Antibody Fv variants against UPF0147 protein JJE19_06225

The target was UPF0147 protein JJE19_06225, and the sequence used may represent one domain of it. The site was a mainly helical surface on which hydrophobic side chains lay among charged and polar ones, next to a loop.

Target sequence: MKVADKEEIVKKCTEMLEELMGDITVPRNIRRSTSAVKNKLLNGDDPLAVRVATVISDLDELTANPNVPSHTRALVWSIVSQLETIAVDE

Starting Fv: VH: EVQLVQSGAEVKKPGSSVKVSCKASGGTSKIYVISWVRQAPGQGLEWMGGILHFLGTPNYAQKFQGRVTITADESTSTAYMELSSLRSEDTAVYYCARSDFRNLFGLGSWGQGTLVTVSS VL: NFMLTQPHSVSESPGKTVTISCTRSSGSIRSVDVYWYQQRPGSAPTTVIYRNTNRPSGVPDRFSGSIDSSSNSASLTISGLKTEDEADYYCQSELDKGIILVFGGGTKLTVL

This is the structural model for those sequences.
Amino acid sequence: MKVADKEEIVKKCTEMLEELMGDITVPRNIRRSTSAVKNKLLNGDDPLAVRVATVISDLDELTANPNVPSHTRALVWSIVSQLETIAVDE
Amino acid sequence: EVQLVQSGAEVKKPGSSVKVSCKASGGTSKIYVISWVRQAPGQGLEWMGGILHFLGTPNYAQKFQGRVTITADESTSTAYMELSSLRSEDTAVYYCARSDFRNLFGLGSWGQGTLVTVSS
Amino acid sequence: NFMLTQPHSVSESPGKTVTISCTRSSGSIRSVDVYWYQQRPGSAPTTVIYRNTNRPSGVPDRFSGSIDSSSNSASLTISGLKTEDEADYYCQSELDKGIILVFGGGTKLTVL
Repeated sequence: MKVADKEEIVKKCTEMLEELMGDITVPRNIRRSTSAVKNKLLNGDDPLAVRVATVISDLDELTANPNVPSHTRALVWSIVSQLETIAVDE
Repeated sequence: EVQLVQSGAEVKKPGSSVKVSCKASGGTSKIYVISWVRQAPGQGLEWMGGILHFLGTPNYAQKFQGRVTITADESTSTAYMELSSLRSEDTAVYYCARSDFRNLFGLGSWGQGTLVTVSS
Repeated sequence: NFMLTQPHSVSESPGKTVTISCTRSSGSIRSVDVYWYQQRPGSAPTTVIYRNTNRPSGVPDRFSGSIDSSSNSASLTISGLKTEDEADYYCQSELDKGIILVFGGGTKLTVL
């Protein structure tokens, strides 16, 4: 997988996380969790593969939370699916 | 206002494939799902699959797994549904429908439908 | 996976109230959202209830949705029935995980 393809996946996943962060129907603690995930994905010191693996783990834990709205859970699963393509490649 | 415009009616022979297009216009969110729902004459609505247009991630009903392919072209706001190995029981009206970000599981806007007739 | 079961048909007189049920076969109705569609002959469906109880703009307030945990069902209630309400009605929900949708079998409403 080319670097440009991985950057495009990260960009799209970030945009989806931003939509969740701004959705007032999502509980505040869940919105804060998505913000933390976005920051780890974009701003960490570790290599991308390590950051992606950490973010996938955090998102999996988020989907187990019963207070997460169903539309949020569906979008998070879609993000995890895309990020897993980066993790597998490295 | 969201509008969905589908490609025209088709007549197909058994064993062939059909590809129906669904062009979306309007709407304020780029995060949406396009679903495909069919209705055979005198029958109910049947969900075939859908695609999260922004990511290009498809999901399929078990019944259609292996026969249906759903794709999206983000640059033209168009989704496609291709159904292969057509049989006479695939004769139906095929609808596309859109779910926006805040109603991701609800089909808020519907296309006009595309009649696909499978006959020898 | 689960099924959504609706009565095949219901009928009632103008001005009266009708309730259409939508029963989930396994798992809790409260773990999913329920959507209701009206379909007139020859037309695409239109939404009358989204996320259990909400009406889209333009849908009269005589349409209401509800959830009953004890019967594991959702209901569409139409009060003050009009002849124009004669249509097919479908409930729809989602499966766990992913964006996978499930429709009920549909209910033909006749207004006599």

All structures and changes in binding were computed predictions, and none was measured in the laboratory. Binder residues carry the prefix H: (heavy chain) or L: (light chain), and unprefixed residues belong to the target. Numbering is sequential along each chain rather than by an antibody scheme. Each variant was made from, and compared with, the best design up to that point, called the parent.

Swapped together into the starting design, H:p.Phe101Arg in CDR-H3 and L:p.Glu94Leu in CDR-L3 were predicted to impair binding severely. H:Phe101 had rested against Glu19, Leu20, Asp23 and Leu75, while L:Glu94 had only grazed Ser70. The variant could not be placed reliably on the target. A charge beside two leucines was a plausible liability, but the effects of the two replacements could not be separated, and neither was kept.

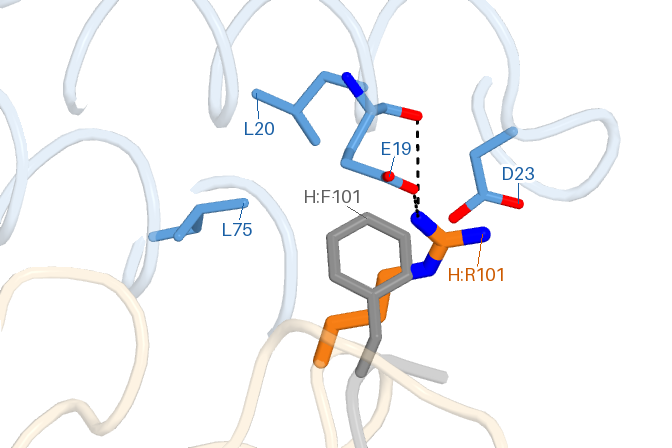
H:p.Phe101Arg is shown with the old side chain in gray, the new one in orange, and target residues Glu19, Leu20, Asp23 and Leu75 in blue. The close-ups each come from a single predicted structure, whose polar contacts are dashed; a bond that most other predictions lack is treated as absent in the text.

With H:p.Phe101Lys alone in place, the target was predicted to be engaged less well than by the parent. The ring's contacts gave way to an uncertain binding geometry. Although Glu19 and Asp23 might seem to invite a positive charge, hydrophobic contact with Leu20 and Leu75 probably mattered more. Phenylalanine was retained.

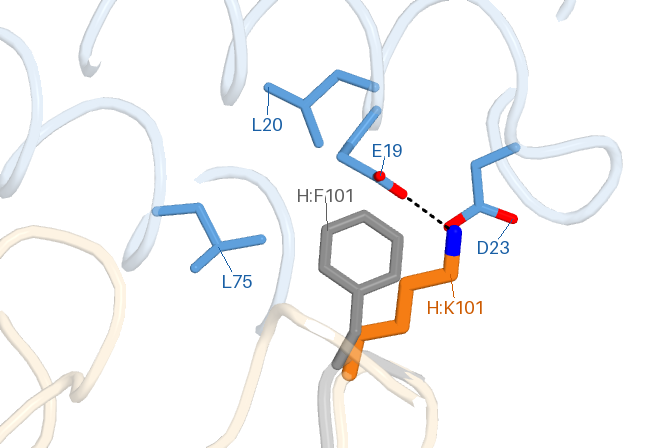
H:p.Phe101Lys is shown with Glu19, Leu20, Asp23 and Leu75.

When H:p.Arg102Pro and H:p.Leu104Ile were applied to CDR-H3, predicted binding went up. The arginine had brushed Asp23, and the proline brushed both Asp23 and His71. The isoleucine kept the leucine's contact with Leu75 and added one with His71. Proline may have stiffened the loop and isoleucine may have fitted more closely, but this variant did not distinguish their contributions. Both were carried forward.

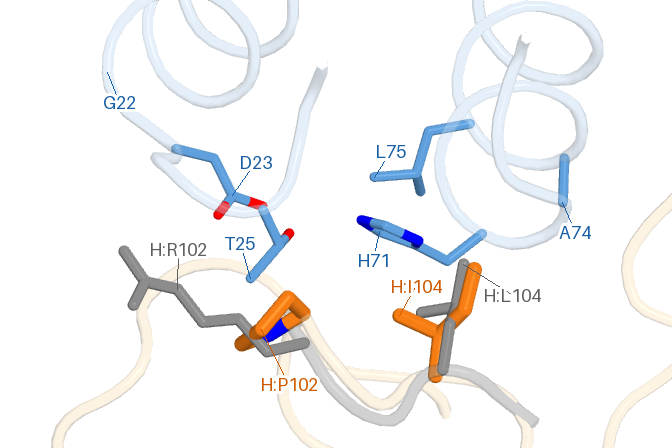
H:p.Arg102Pro and H:p.Leu104Ile are shown with Gly22, Asp23, Thr25, His71, Ala74 and Leu75.

Carrying H:p.Lys30Ser in CDR-H1, the Fv was predicted to be a weaker binder than the parent. The lysine had formed a salt bridge with Glu15, whereas the short, neutral serine only skimmed Glu19. Losing a long, positive side chain near these glutamates probably explained the decline, and lysine was kept.

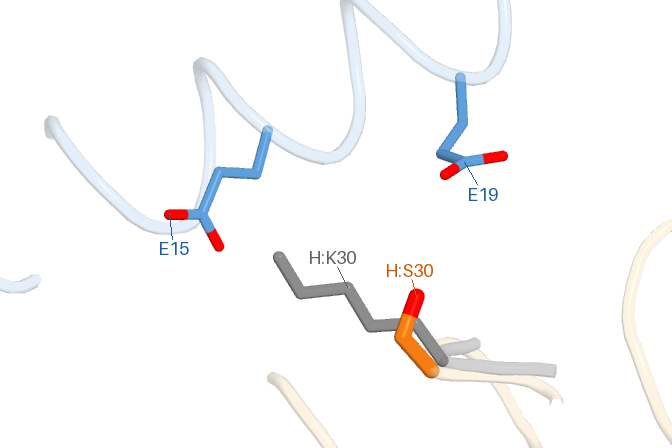
H:p.Lys30Ser is shown with Glu15 and Glu19.

The CDR-H2 replacement H:p.Leu55Tyr was annotated as a much worse binder in the prediction. The leucine had nestled among Lys12, Met16, Ser78 and Gln82, and no dependable complex was obtained with tyrosine. Its larger, rigid ring may not have fitted this space, and it was discarded.

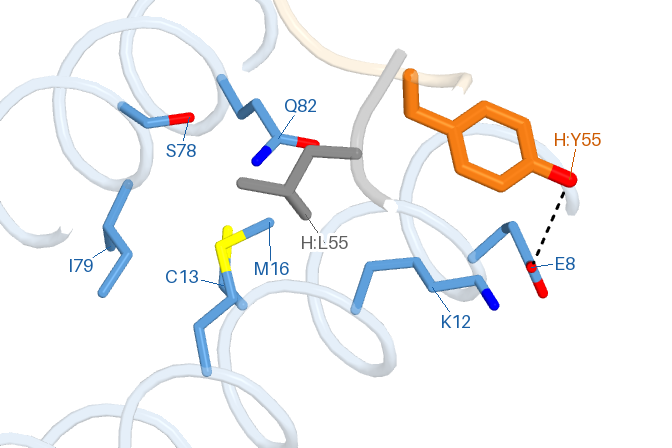
H:p.Leu55Tyr is shown with target residues including Lys12, Met16, Ser78 and Gln82.

Introduced into the parent's CDR-H3, H:p.Asn103His boosted predicted binding. The asparagine had made no consistent contact, while the histidine lightly touched Thr25 in the target's loop. Elsewhere, L:Asp96 came to lie against Ser70. With so little direct contact, the benefit may have arisen from the shape or seating of CDR-H3. This variant became the parent.

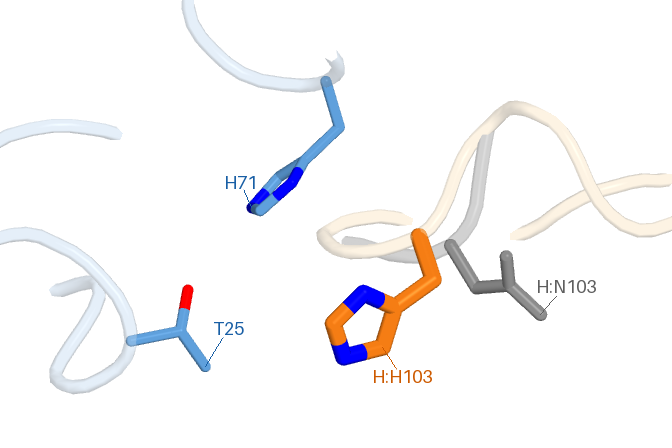
H:p.Asn103His is shown with Thr25 and His71.

With the reversion H:p.Pro102Arg in place, modelled engagement of the target was far poorer than the parent's. The proline had made only glancing contacts with Asp23, Thr25 and His71. The arginine pressed against Asp23 and formed a salt bridge with it, but L:Asp96 lost its contacts with Ser70 and Arg73, including a salt bridge to the latter. Proline was retained, its value in this background perhaps lying in a loop shape that suited both chains.

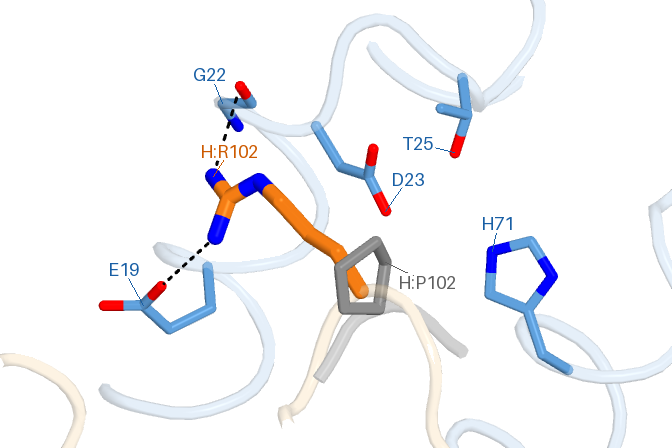
H:p.Pro102Arg is shown with Glu19, Gly22, Asp23, Thr25 and His71.

When H:p.Phe105Arg was applied to CDR-H3, computed binding fell sharply. The phenylalanine had covered Ser70, His71 and Ala74, whereas the arginine variant had no well-defined position on the target. A flat, nonpolar ring probably suited this helical patch better than a flexible, charged chain. The parent was unchanged.

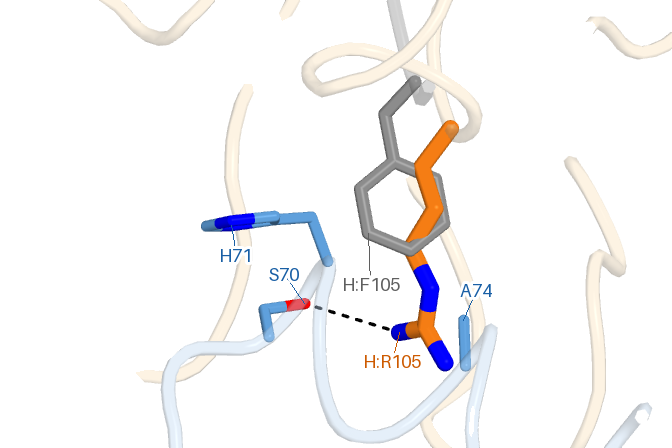
H:p.Phe105Arg is shown with Ser70, His71 and Ala74.

Carrying H:p.Ile31Trp in CDR-H1, the Fv was expected to bind about as well as the parent. Tryptophan kept the isoleucine's contacts with Met16 and Glu19 and also reached Glu15. H:Leu55 gained Cys13, and H:Thr57 met Ser78 and hydrogen-bonded to its backbone. However, H:Phe54 and H:Leu55 both lost Met16, and H:Phe101 lost Leu20. The bulkier ring appeared to redistribute contacts without net benefit and was not adopted.

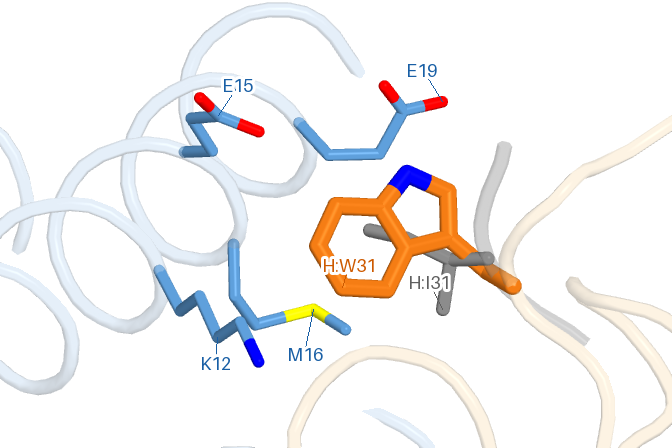
H:p.Ile31Trp is shown with Lys12, Glu15, Met16 and Glu19.

For H:p.Phe54Ala in CDR-H2, the prediction was a worse binder. The phenylalanine had lain against Lys12, Glu15 and Met16, with a backbone hydrogen bond to Lys12, and alanine kept only the Met16 contact. The salt bridges from H:Lys30 to Glu15 and from framework residue H:Glu74 to Lys12 disappeared, as did the contact of L:Asp96 with Ser70. New contacts of H:Lys30 with Glu19, H:Ile31 with Leu75 and H:Thr57 with Gln82 apparently did not compensate. Alanine was probably too small and was not kept.

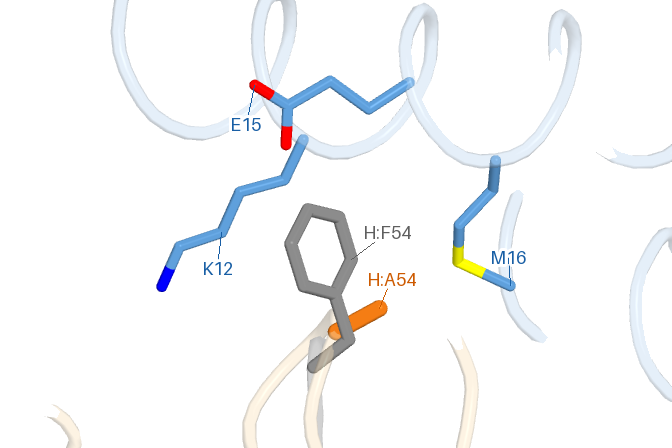
H:p.Phe54Ala is shown with Lys12, Glu15 and Met16.

Swapped into the parent, H:p.His103Leu greatly impaired predicted binding. The histidine's faint contact with Thr25 was lost, and the leucine found no regular partner. So small a change in contacts did not explain the size of the effect. Histidine remained in CDR-H3.

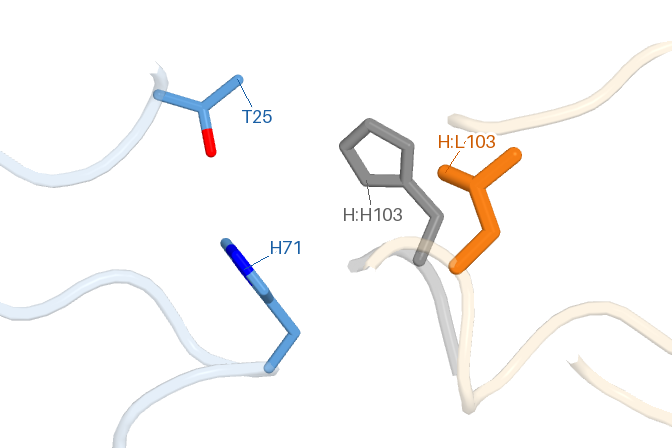
H:p.His103Leu is shown with Thr25 and His71.

With H:p.Phe54Ile in place, the target was predicted to be engaged better than by the parent. Isoleucine preserved the backbone hydrogen bond to Lys12 and the packing against Lys12 and Met16, but no longer reached Glu15. H:Ile31 gained Leu75, while H:Lys30 lost its salt bridge with Glu15, H:Leu55 lost Lys12 and L:Asp96 lost Ser70. The contacts alone did not explain the gain, although a branched aliphatic group may have supplied the bulk that alanine lacked while fitting more easily than a ring. The replacement was carried forward.

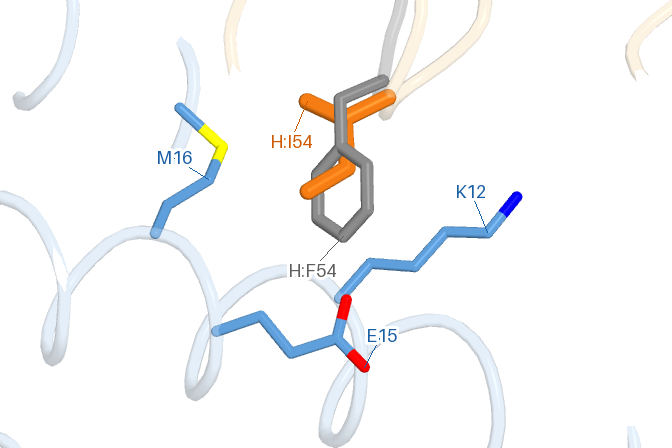
H:p.Phe54Ile is shown with Lys12, Glu15 and Met16.

When H:p.Ile54Phe was applied together with L:p.Lys97Ser in CDR-L3, predicted binding went down. Phenylalanine regained Glu15, the H:Lys30 salt bridge returned and H:Leu55 met Lys12 and Ile79, but H:Ile31 lost Leu75. L:Lys97 had lain against Trp77, which the serine scarcely reached. Undoing the preceding replacement could have accounted for the decline, so no cost could be assigned to the serine. Neither was kept.

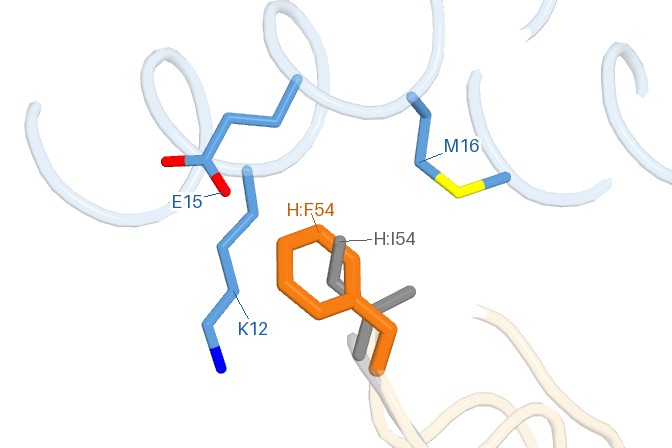
H:p.Ile54Phe is shown with Lys12, Glu15 and Met16.

Carrying H:p.Phe101Met, the Fv was modelled as a weaker binder than the parent. Methionine contacted Glu19, Leu20, Asp23 and Leu75, just as phenylalanine had, and H:Pro102 settled against Thr25. Together with the lysine variant, this suggested that the position favored the broad, rigid face of a ring as well as hydrophobicity. Phenylalanine stayed.

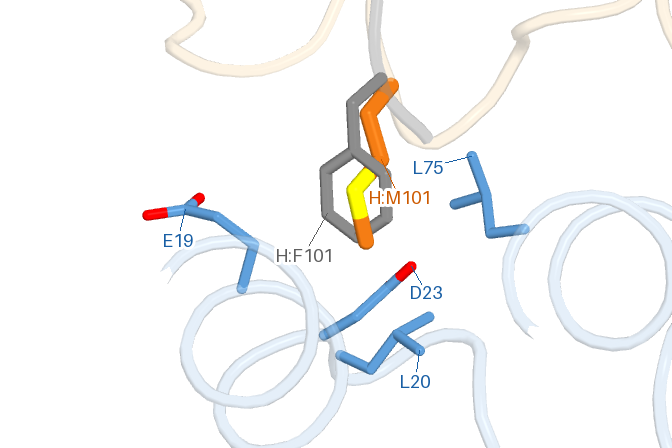
H:p.Phe101Met is shown with Glu19, Leu20, Asp23 and Leu75.

The computed annotation for L:p.Glu94Arg was that of a much worse binder. In this parent the glutamate formed a hydrogen bond with Ser70, and with arginine no trustworthy arrangement of the complex emerged. Exchanging a hydrogen-bond acceptor for a longer side chain of opposite charge probably disrupted this part of the interface. The variant was dropped.

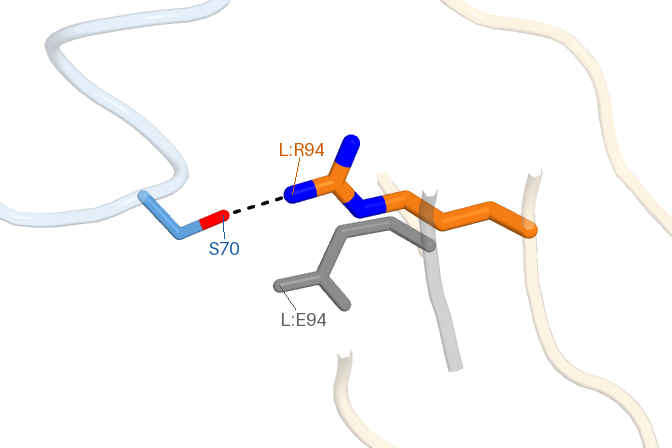
L:p.Glu94Arg is shown with Ser70.

Introduced together into CDR-L3, L:p.Asp96Glu and L:p.Lys97Ser left predicted binding essentially unaltered. The aspartate had grazed Arg73 and Trp77, and the lysine had rested on Trp77, whereas neither new residue made a persistent contact. Those contacts therefore seemed dispensable in this parent, although opposing effects could not be excluded. The pair was not adopted.

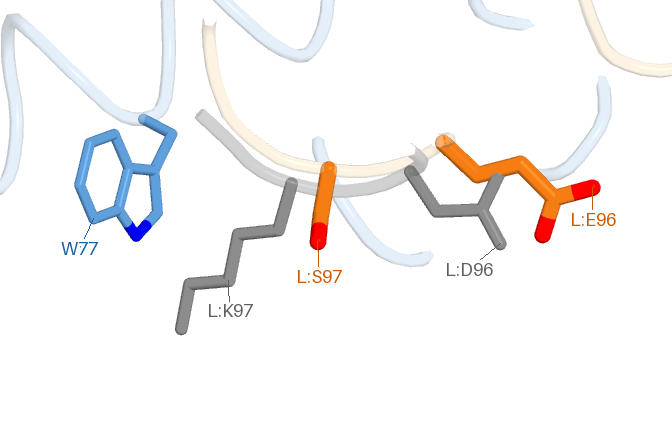
L:p.Asp96Glu and L:p.Lys97Ser are shown with Trp77.

With L:p.Ser31Trp in place in CDR-L1, the target was predicted to be engaged about as well as by the parent. Serine had marginal contact with Ser70, and tryptophan added only a similarly faint one with Arg73. The position probably lay at the rim, where extra bulk had little to fill. Serine was retained.

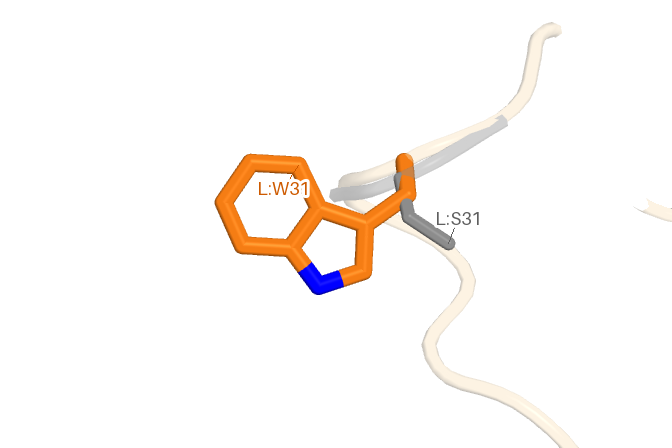
L:p.Ser31Trp is shown with no target residue near enough to be drawn.

When L:p.Glu94Ile was applied, computed binding declined. The hydrogen bond to Ser70 was lost, and the nonpolar isoleucine made no lasting contact in its place. As with arginine, the result suggested a preference for an acceptor facing the serine hydroxyl. Glutamate was kept.

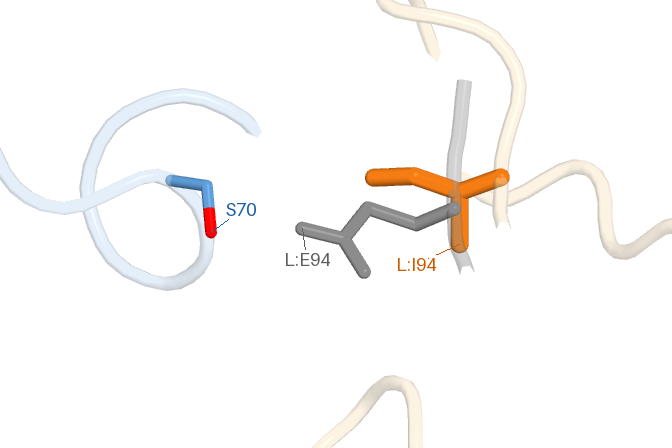
L:p.Glu94Ile is shown with Ser70.

The best design overall carried H:p.Phe54Ile, H:p.Arg102Pro, H:p.Asn103His and H:p.Leu104Ile. It ranked far above the starting design in predicted binding, and its interface was modelled with confidence.

Final Fv: VH: EVQLVQSGAEVKKPGSSVKVSCKASGGTSKIYVISWVRQAPGQGLEWMGGILHILGTPNYAQKFQGRVTITADESTSTAYMELSSLRSEDTAVYYCARSDFPHIFGLGSWGQGTLVTVSS VL: NFMLTQPHSVSESPGKTVTISCTRSSGSIRSVDVYWYQQRPGSAPTTVIYRNTNRPSGVPDRFSGSIDSSSNSASLTISGLKTEDEADYYCQSELDKGIILVFGGGTKLTVL

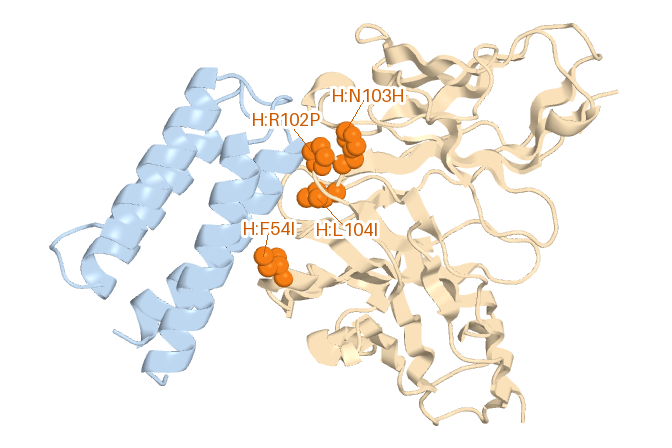
The final complex is shown with the target in pale blue, the binder in pale orange and the side chains that differ from the start as orange spheres.

Overall, the predictions favored a largely hydrophobic heavy-chain surface over Met16, Leu20, Ala74 and Leu75. In CDR-H3 this meant aromatic rings at H:Phe101, against Leu20 and Leu75, and at H:Phe105, across Ser70, His71 and Ala74. In CDR-H2 it meant medium-sized aliphatic side chains, H:Ile54 and H:Leu55, around Met16. H:Ile31, H:Leu52 and H:Ile104 completed the cover of Leu75, although the last two were never varied alone. H:Pro102 and H:His103 were preferred despite little direct contact, possibly for loop shape, and H:Lys30 was preferred to serine even though its salt bridge did not persist. On the light chain, the predictions favored the acceptor L:Glu94 facing Ser70, to which L:Asp33 also hydrogen-bonded, while L:Ser31, L:Asp96 and L:Lys97 appeared more tolerant.

The predictions disfavored positive charges in place of either CDR-H3 phenylalanine, methionine for H:Phe101, alanine for H:Ile54, tyrosine for H:Leu55, leucine for H:His103, and a basic or nonpolar residue for L:Glu94. They also disfavored trading H:Pro102 for arginine, even though that trade offered a salt bridge with the target.